Q: What surface does the binder cover? The target is a STAS/SEC14 domain-containing protein from Flavobacteriaceae, possibly a single domain of it.

Target: MSKPVLESYLSTQILKTYNFKIGDFYFFENFIVVEYAENIVVSMDVLQTIKKIVMQHFPNNKPFGIIVNKIHPFNTVPTDAMKLEKEAPNLVVTAVVSEDFTQTVNFDLENHFFKQINRRLFSNLEEAEKWVNEKIETKKGSLN

Starting minibinder: NPLIREFLKILKILIEYFKEFLKEQKKNNPGGTVDPKAVAKFRKFLKDQAAFYGEQLIELEKQ

Here is the predicted structure of the unmutated complex.
């Protein structure tokens, strides 16, 4: 199981926290860490809630990334995720963090089934943050 | 049939993960054995994933 963000080196860098029944959302300067509740199905309703919060924190198409920290098992409806990604052009990359072999299977099914090239799997938050920040900096450079 | 083709790709992924799971179990256990409870739990997980993604494929066909 992956380490919760509140138990990690990132805990002191959190700018805003949202605690919902569907999960916890931790906002940073350039990315969000999402820790979904156990056994939810992340569908359009869930994703629209996230979109509203994201627009408040990253207005004016500010580039951002998402780190999905899989501290619990859950499923995502791939078609809903794909549709919402088309509506958020400033989402640069999604990192998925998991040490659980079952979540690796889930990641491959999502990625293979729906061919999302902006997603990568990591075994820890540190490597995920490094990758996300690198992609955000590259995106910012290409805009200016 | 495009629906059946996509579902077979899903099954292929799940079968490869099951093979890898068994290989790692045999590698990590004395005598090359597997834990029947771990196998049953992993098999159930794979069956549940197949069912979930099968349902998503059906919903895609309706669109």
């Amino acid at each position: 199981m992956s380490k919760p963000v509140l138990e990690s080196y990132l805990s002191t860098q959190i700018l805003k926290t949202y605690n919902f029944k569907i999960g916890d959302f931790y906002f940073f300067e350039n990315f969000i860490v999402v820790e979904y509740a156990e056994n939810i199905v992340v569908s359009m309703d869930v994703l629209q809630t996230i979109k509203k919060i994201v627009m408040q924190h990253f207005p004016n198409n500010k580039p951002f990334g998402i780190i999905v920290n899989k501290i619990h098992p859950f499923n995502t409806v791939p078609t809903d995720a794909m549709k919402l990604e088309k509506e958020a052009p400033n989402l640069v990359v999604t990192a998925v963090v998991s040490e659980d072999f079952t979540q690796t299977v889930n990641f491959d099914l999502e990625n293979h089934f729906f061919k999302q090239i902006n997603r990568r799997l990591f075994s820890n938050l540190e490597e995920a943050e490094k990758w996300v920040n690198e992609k955000i900096e590259t995106k910012k450079g290409s805009l200016n | 049939n495009p629906l059946i083709r996509e579902f077979l790709k899903i099954l292929k992924i799940l079968i490869e993960y099951f093979k890898e799971f068994l290989k790692e179990q045999k590698k990590n256990n004395p005598g090359g054995t597997v834990d029947p409870k771990a196998v049953a739990k992993f098999r159930k997980f794979l069956k549940d994933q197949a069912a979930f993604y099968g349902e998503q494929l059906i919903e895609l066909e309706k669109q």

A: It covers a largely hydrophobic helical face, running from F101 through V105 and L109 to F113, with polar N106 and D108 alongside. Next to this lie the target's V41 and the stretch from N75 to T79. The binder lays two helices across the site. All structures and outcomes here are computed, not measured.

Q: I need a binder at least as good as the starting design. Does the one with the replacements Q49T and F52T clear that bar?

A: No, it is predicted to fall short. In the binder's second helix, Q49 hydrogen-bonds to the target's N75 and N106, while F52 rests against V41 and N75 through V77. With threonines there, no reliable complex emerges. Their short, branched side chains may not reach these partners.

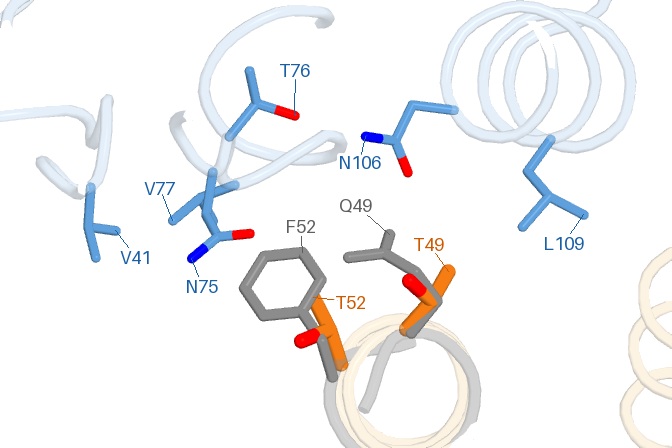
Q49T and F52T near the target's V41, N75 and N106, with old side chains gray, new ones orange and target residues blue. These views use one predicted model apiece and draw its polar contacts as dashes; a bond that most other predictions lack is treated as absent in the text.

Q: What would you expect F45A with L57Y to do to binding?

A: Probably weaken it greatly. Both sit in the second helix, F45 against the target's T102 and V105, and L57 against F113. The new design has no dependable placement. Alanine removes a broad packing surface and tyrosine adds bulk, so either could be responsible.

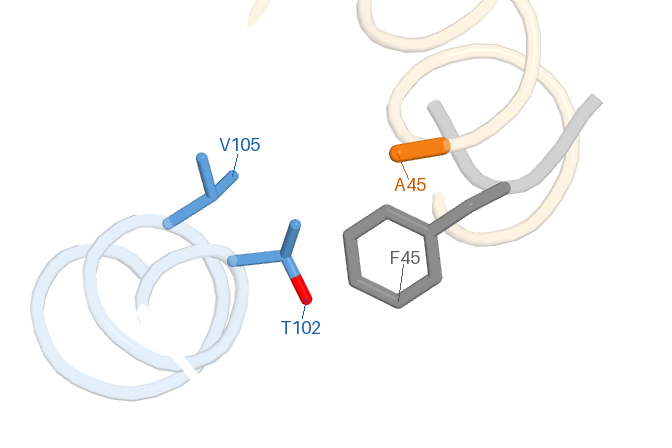
F45A beside the target's T102 and V105.

Q: Does the design with L14Y and Y53F retain, exceed or fall short of the starting design's binding?

A: It falls far short in the prediction. L14, in the first helix, meets the target's L109, as does Y53 from the second, which also touches P78 and F113. Where the altered binder sits is uncertain. Tyrosine may crowd position 14, or the hydroxyl lost at 53 may matter.

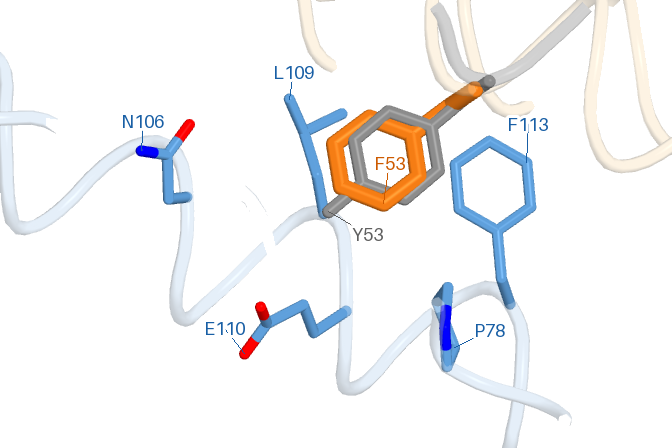
Y53F among the target's P78, L109 and F113.

Q: Is the design with L8R and Q49R worse at binding?

A: No, it is predicted to be better, and becomes the current lead. Position 8, in the first helix, has no lasting target contact either way. R49 keeps the hydrogen bond to the target's N75 and the packing on L109, as suits a long chain with a polar tip, but loses the bond to N106. Binder E20 also leaves F101, and F52 leaves V41 and T76. These contacts do not explain the gain.

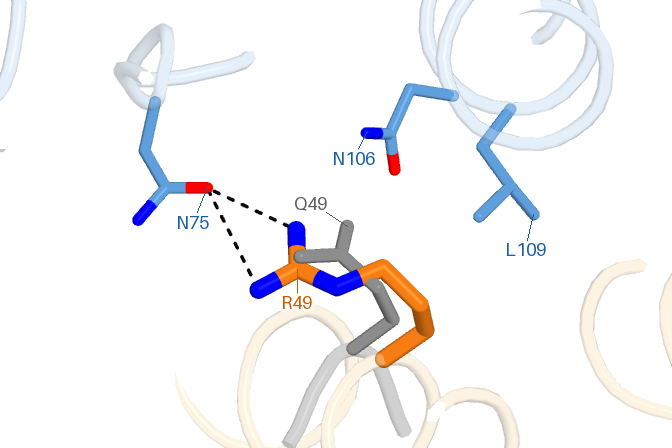
Q49R with the target's N75, N106 and L109.

Q: Which direction does affinity move with E24M and F52W?

A: Upward, by prediction, so both carry into the current lead. In the first helix, M24 reaches the target's F101, which E24 does not, and binder E20 and F21 join it there. W52 keeps phenylalanine's contact with the target's N75, recovers V41 and hydrogen-bonds to the backbone of T76. A flexible hydrophobic chain and an indole with a hydrogen-bond donor could each contribute.

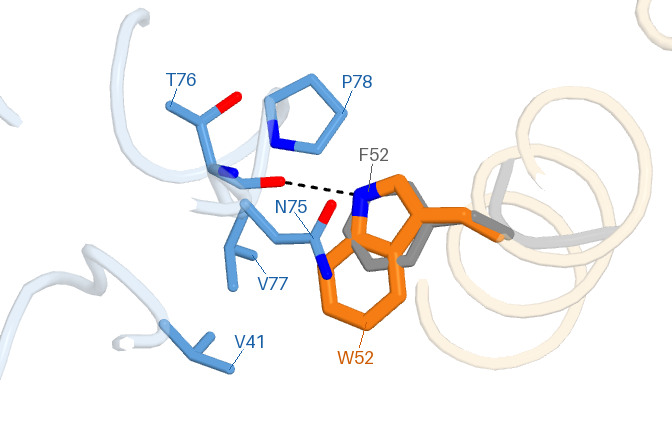
F52W beside the target's V41, N75 and T76.

Q: Does the design with I13Y and F45Q at least match the current lead?

A: No, it is predicted to fall well below it. I13, in the first helix, packs against the target's L109, and F45 covers T102 and V105. After the replacements, the complex cannot be placed with confidence. A larger ring at 13 may fit badly, and a polar amide at 45 may cover valine poorly.

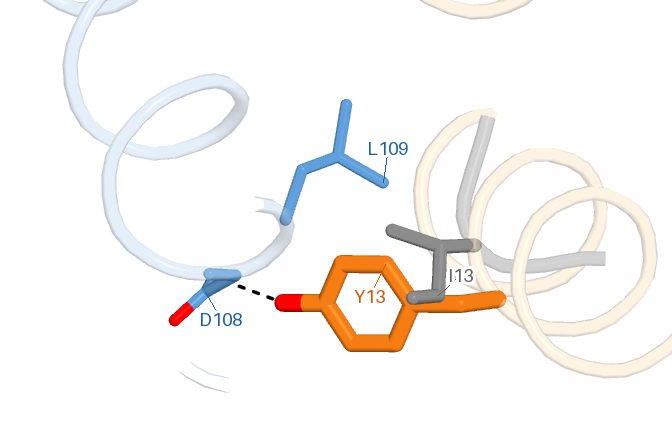
I13Y next to the target's D108 and L109.

Q: What, if anything, should E20I with R49Q do to binding?

A: Probably nothing much, so the current lead stays. I20, in the first helix, touches the target's F101 just as glutamate does. Q49 still lies against L109 but hydrogen-bonds to N106 instead of N75. Binder Y53 also bonds to N106, and W52 picks up V77. Either long polar residue seems workable at 49.

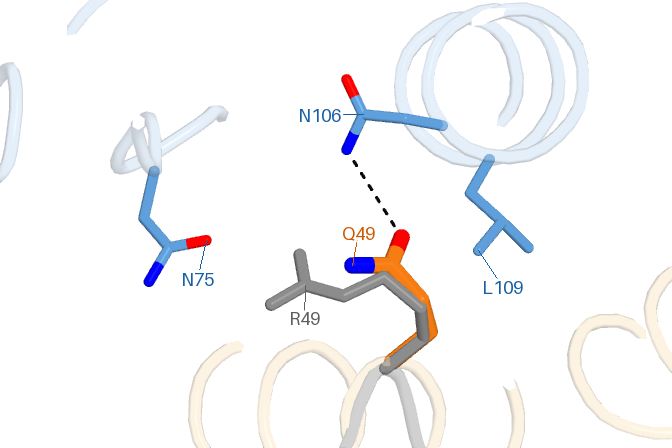
R49Q among the target's N75, N106 and L109.

Q: Does the design with F42L and L60K keep, exceed or fall short of the current lead's binding?

A: Its modelled binding falls far short. In the second helix, F42 packs against the target's F101 and T102, whereas leucine only grazes T102. Binder E20 and M24 lose F101 too. K60 keeps leucine's contact with T79, while L46 gains V105 and R49 bonds to N106. Uncovering F101 is a plausible cause, though the lysine may share the blame.

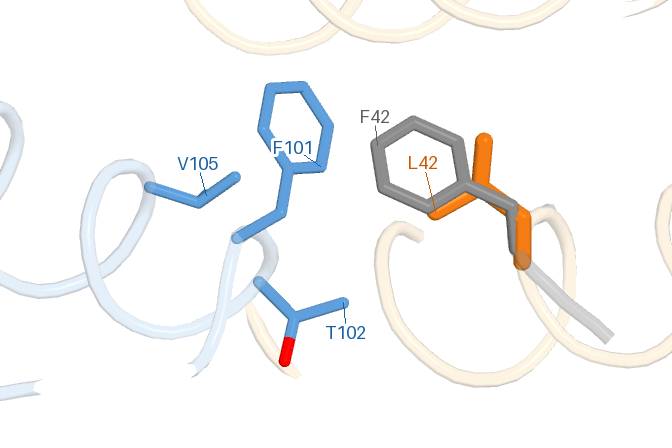
F42L near the target's F101, T102 and V105.

Q: Is the design with Y17W and L46Y a worse binder than the current lead?

A: Yes, it is predicted to be much worse. W17, in the first helix, keeps tyrosine's packing on the target's F101, T104, V105 and D108, and its hydrogen bond to D108. In the second helix, L46 brushes V105, but Y46 makes no regular contact. Binder V10's position, here still I10, gains F113, and E20 loses F101. Such small shifts leave the large drop unexplained.

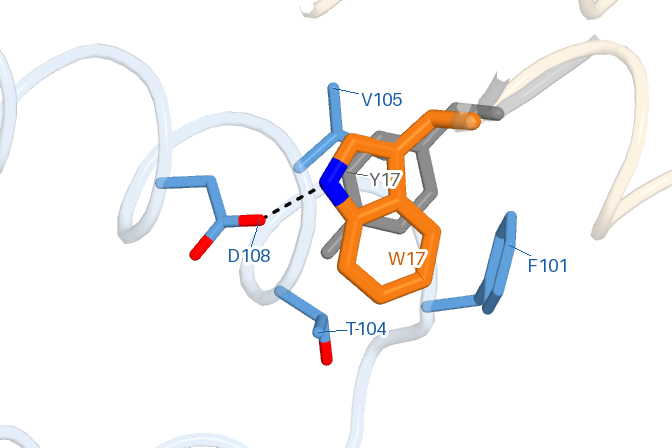
Y17W against the target's F101, T104, V105 and D108.

Q: Where does affinity go with K9A, I10V, V34P and Q56T?

A: Predicted affinity rises, and all four enter the current lead. In the first helix, A9 keeps lysine's contact with the target's H112, V10 adds F113 to isoleucine's contact with L109, and E6 also reaches F113. In the second, T56 meets P78 as glutamine does, and F42 gains V105. Loop position 34 stays clear of the target. Smaller side chains may let the helices settle closer, but no single replacement can be credited.

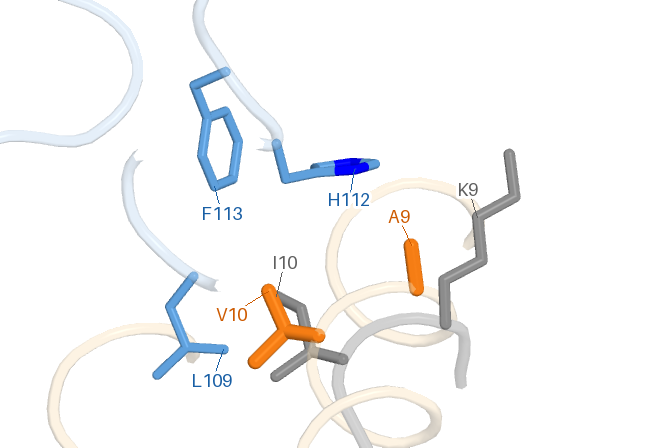
I10V and K9A by the target's L109, H112 and F113.

Q: Does the design with E6Q, R49A, Y53W and L60I hold up to the current lead?

A: No, the prediction puts it far behind. Binder E6 and R49 hydrogen-bond to the target's H112 and N75, respectively, while Y53 packs among P78, L109 and F113, and L60 touches T79. No trustworthy arrangement remains. Alanine cannot make arginine's hydrogen bond, and tryptophan may be too wide, among other possible causes.

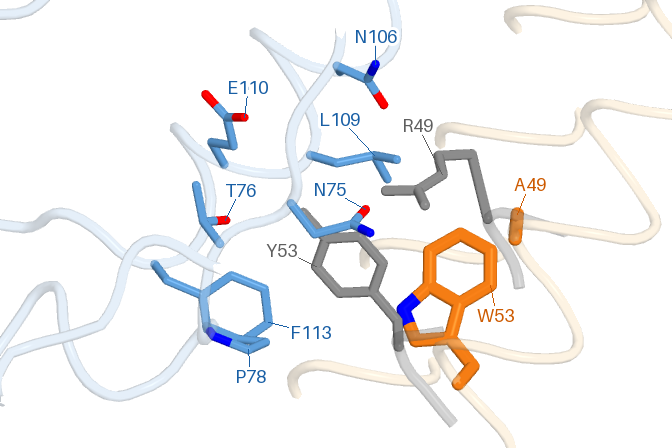
Y53W and R49A, laid onto the earlier design's pose, near the target's N75, P78, L109 and F113.

Q: What effect would you expect from F45L and R49V?

A: Probably much weaker binding. F45 covers the target's T102 and V105, and R49 spans N75 and L109. The new design finds no convincing position. Both replacements are hydrophobic, which suggests that this alone is not enough: a flat ring at 45, or length and a polar tip at 49, may matter.

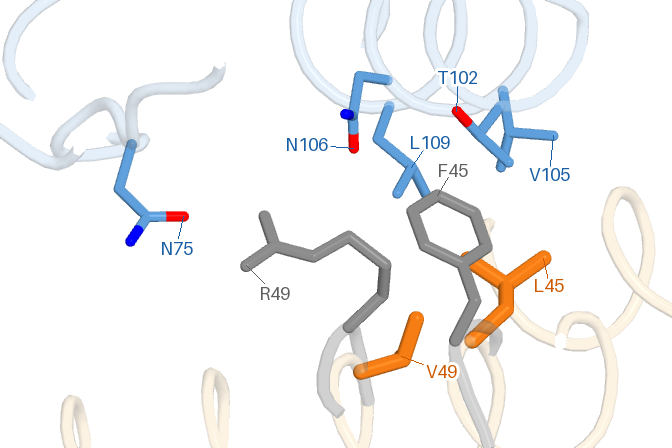
F45L and R49V, overlaid on the earlier design's pose, with the target's N75, T102, V105 and L109.

Q: With E6D and L60A, is the current lead's binding retained, exceeded or missed?

A: It is predicted to be exceeded, making this the current lead. D6, early in the first helix, keeps glutamate's hydrogen bond to the target's H112 and its packing on F113. A60, late in the second, still touches T79. Shorter side chains may hold these contacts with less loss of freedom, but the unchanged partners do not themselves explain the gain.

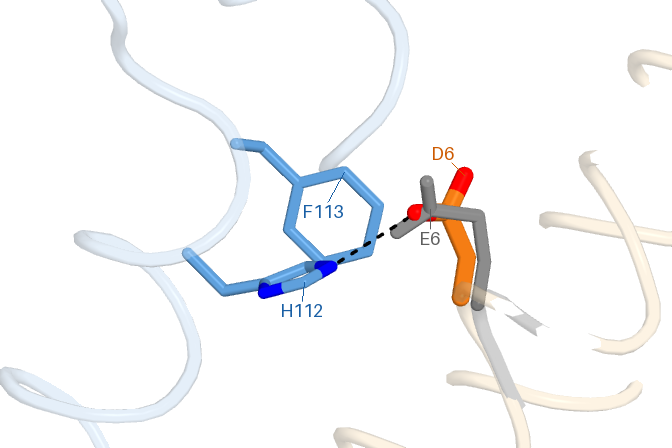
E6D beside the target's H112 and F113.

Q: Is the design with Y17V and F45R worse than the current lead?

A: Yes, far worse by prediction. Binder Y17 and F45 both pack against the target's V105, with Y17 also bonding to D108 and F45 touching T102 and N106. Without them, the binder's placement is unresolved. Valine lacks tyrosine's reach and hydroxyl, and arginine would bring charge to a partly hydrophobic patch.

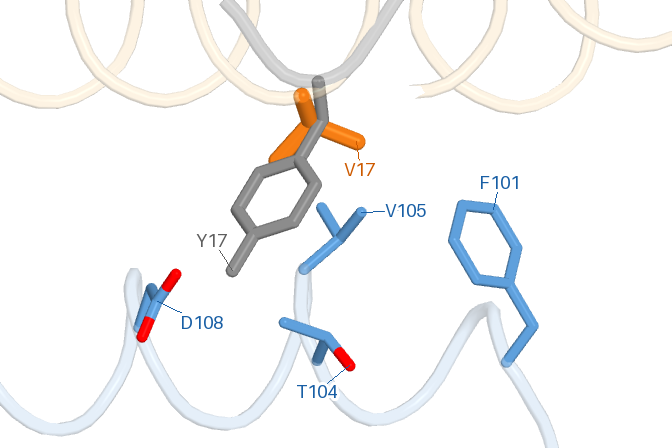
Y17V facing the target's F101, T104, V105 and D108.

Q: Which way do D6L, F21G, F45L and Y53E move affinity?

A: Sharply downward in the model. D6 bonds to the target's H112, F21 touches F101, F45 covers V105, and Y53 lies against L109 and F113. The replacements leave no credible complex. They remove a hydrogen-bonding group and three rings, and glycine tends to loosen a helix, so the loss may have several sources.

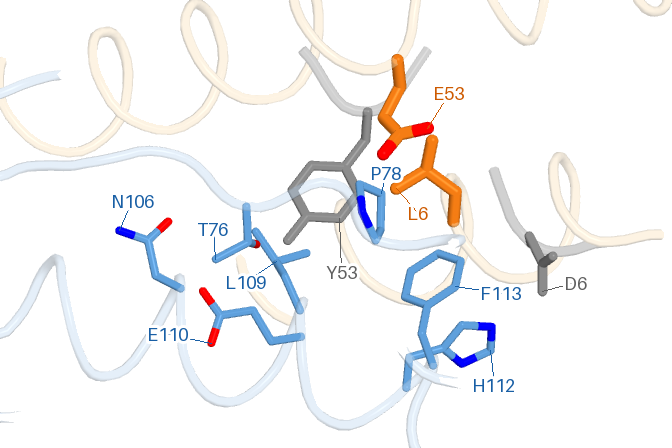
Y53E and D6L, set onto the earlier design's pose, near the target's P78, L109, H112 and F113.

Q: Is the design with T33I and G54H at least as good as the current lead?

A: Yes, it is predicted to roughly match it, and the current lead stays. Neither loop position 33 nor position 54 in the second helix holds a target contact, before or after. Binder E20 regains the target's F101 without evident benefit. Lying outside the interface probably makes these positions tolerant.

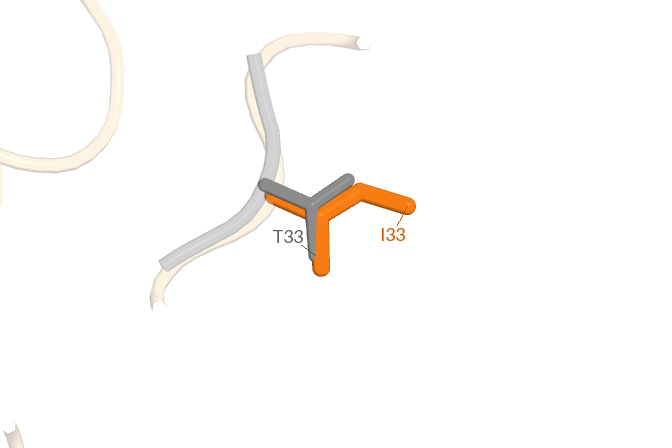
T33I, with no target residue close enough to be drawn.

Q: What would Y17L with A60K be expected to do?

A: Probably weaken binding a great deal. L17 keeps only the target's V105, losing F101, T104 and D108, including the hydrogen bond. K60 touches T79 as alanine does, and binder L46 packs against V105. Losing tyrosine's ring and hydroxyl is a likely cause, although K60 also appears in an earlier design with a large predicted drop.

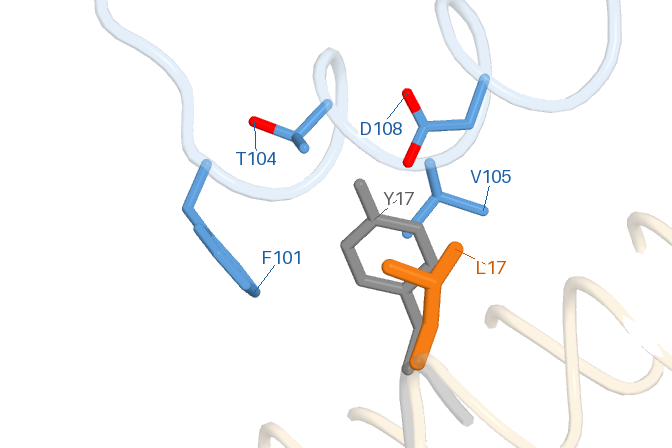
Y17L near the target's F101, T104, V105 and D108.

Q: Does the design with I13Y, F42S, L46Y and Y53M match, beat or trail the current lead?

A: It trails by a wide margin in predicted binding. I13 meets the target's D108 and L109, F42 covers F101, T102 and V105, L46 skims V105, and Y53 reaches P78, L109 and F113. No clear binding position survives. Removing rings from established contacts while adding others nearby may spoil the fit.

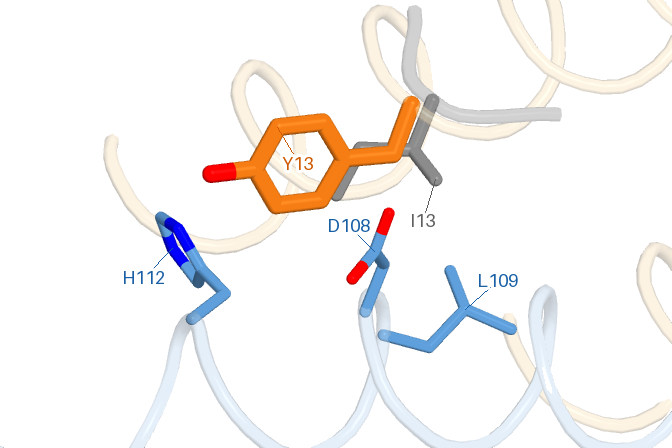
I13Y, placed on the earlier design's pose, beside the target's D108, L109 and H112.

Q: Is the design with E20K and F21Y worse at binding?

A: No, it is predicted to be about equivalent, so neither replacement is kept. In the first helix, K20 gives up glutamate's faint contact with the target's F101, while Y21 packs there as phenylalanine does. Position 20 seems peripheral, and 21 appears to have room for a hydroxyl.

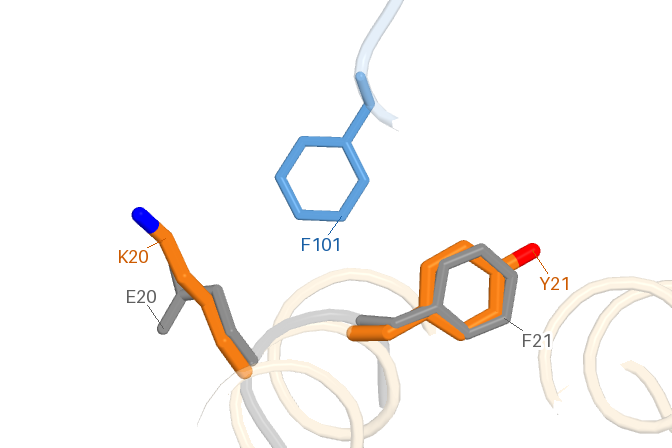
F21Y and E20K near the target's F101.

Q: Which design is best overall?

A: The one combining E6D, L8R, K9A, I10V, E24M, V34P, Q49R, F52W, Q56T and L60A. It has a confidently modelled interface and is predicted to bind far better than the start.

Final design: NPLIRDFRAVLKILIEYFKEFLKMQKKNNPGGTPDPKAVAKFRKFLKDRAAWYGETLIEAEKQ

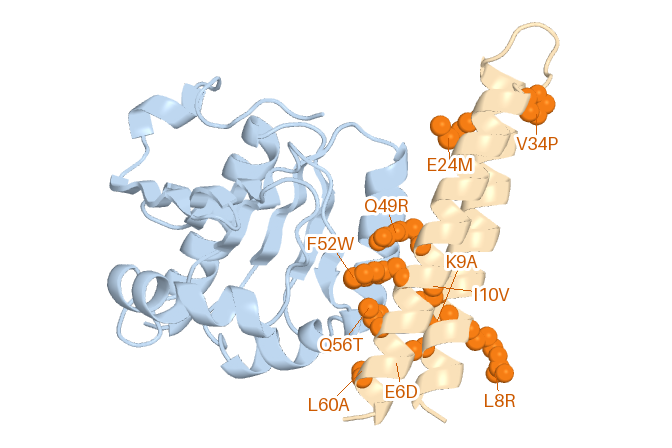
The whole final complex, with the target pale blue, the binder pale orange and side chains that differ from the start shown as orange spheres.

Q: What does this target want from a binder?

A: The predictions favor an aromatic core: binder F42 and F45 over the target's F101, T102 and V105, Y17 bonding to D108, and Y53 among P78, L109 and F113. Binder V10, I13, L14 and L57 supply aliphatic packing around L109 and F113, while M24 and a ring at 21 cover F101.

At the margins, they favor arginine or glutamine at 49 for the target's N75 or N106, tryptophan at 52 for the T76 backbone, an acid at 6 for H112, and small residues at 9, 56 and 60.

They disfavor replacing the core aromatics, even with other rings, as well as shortening 49, putting tyrosine at 13, 14 or 46, or putting lysine at 60. Because replacements come in groups, each of these preferences is an inference.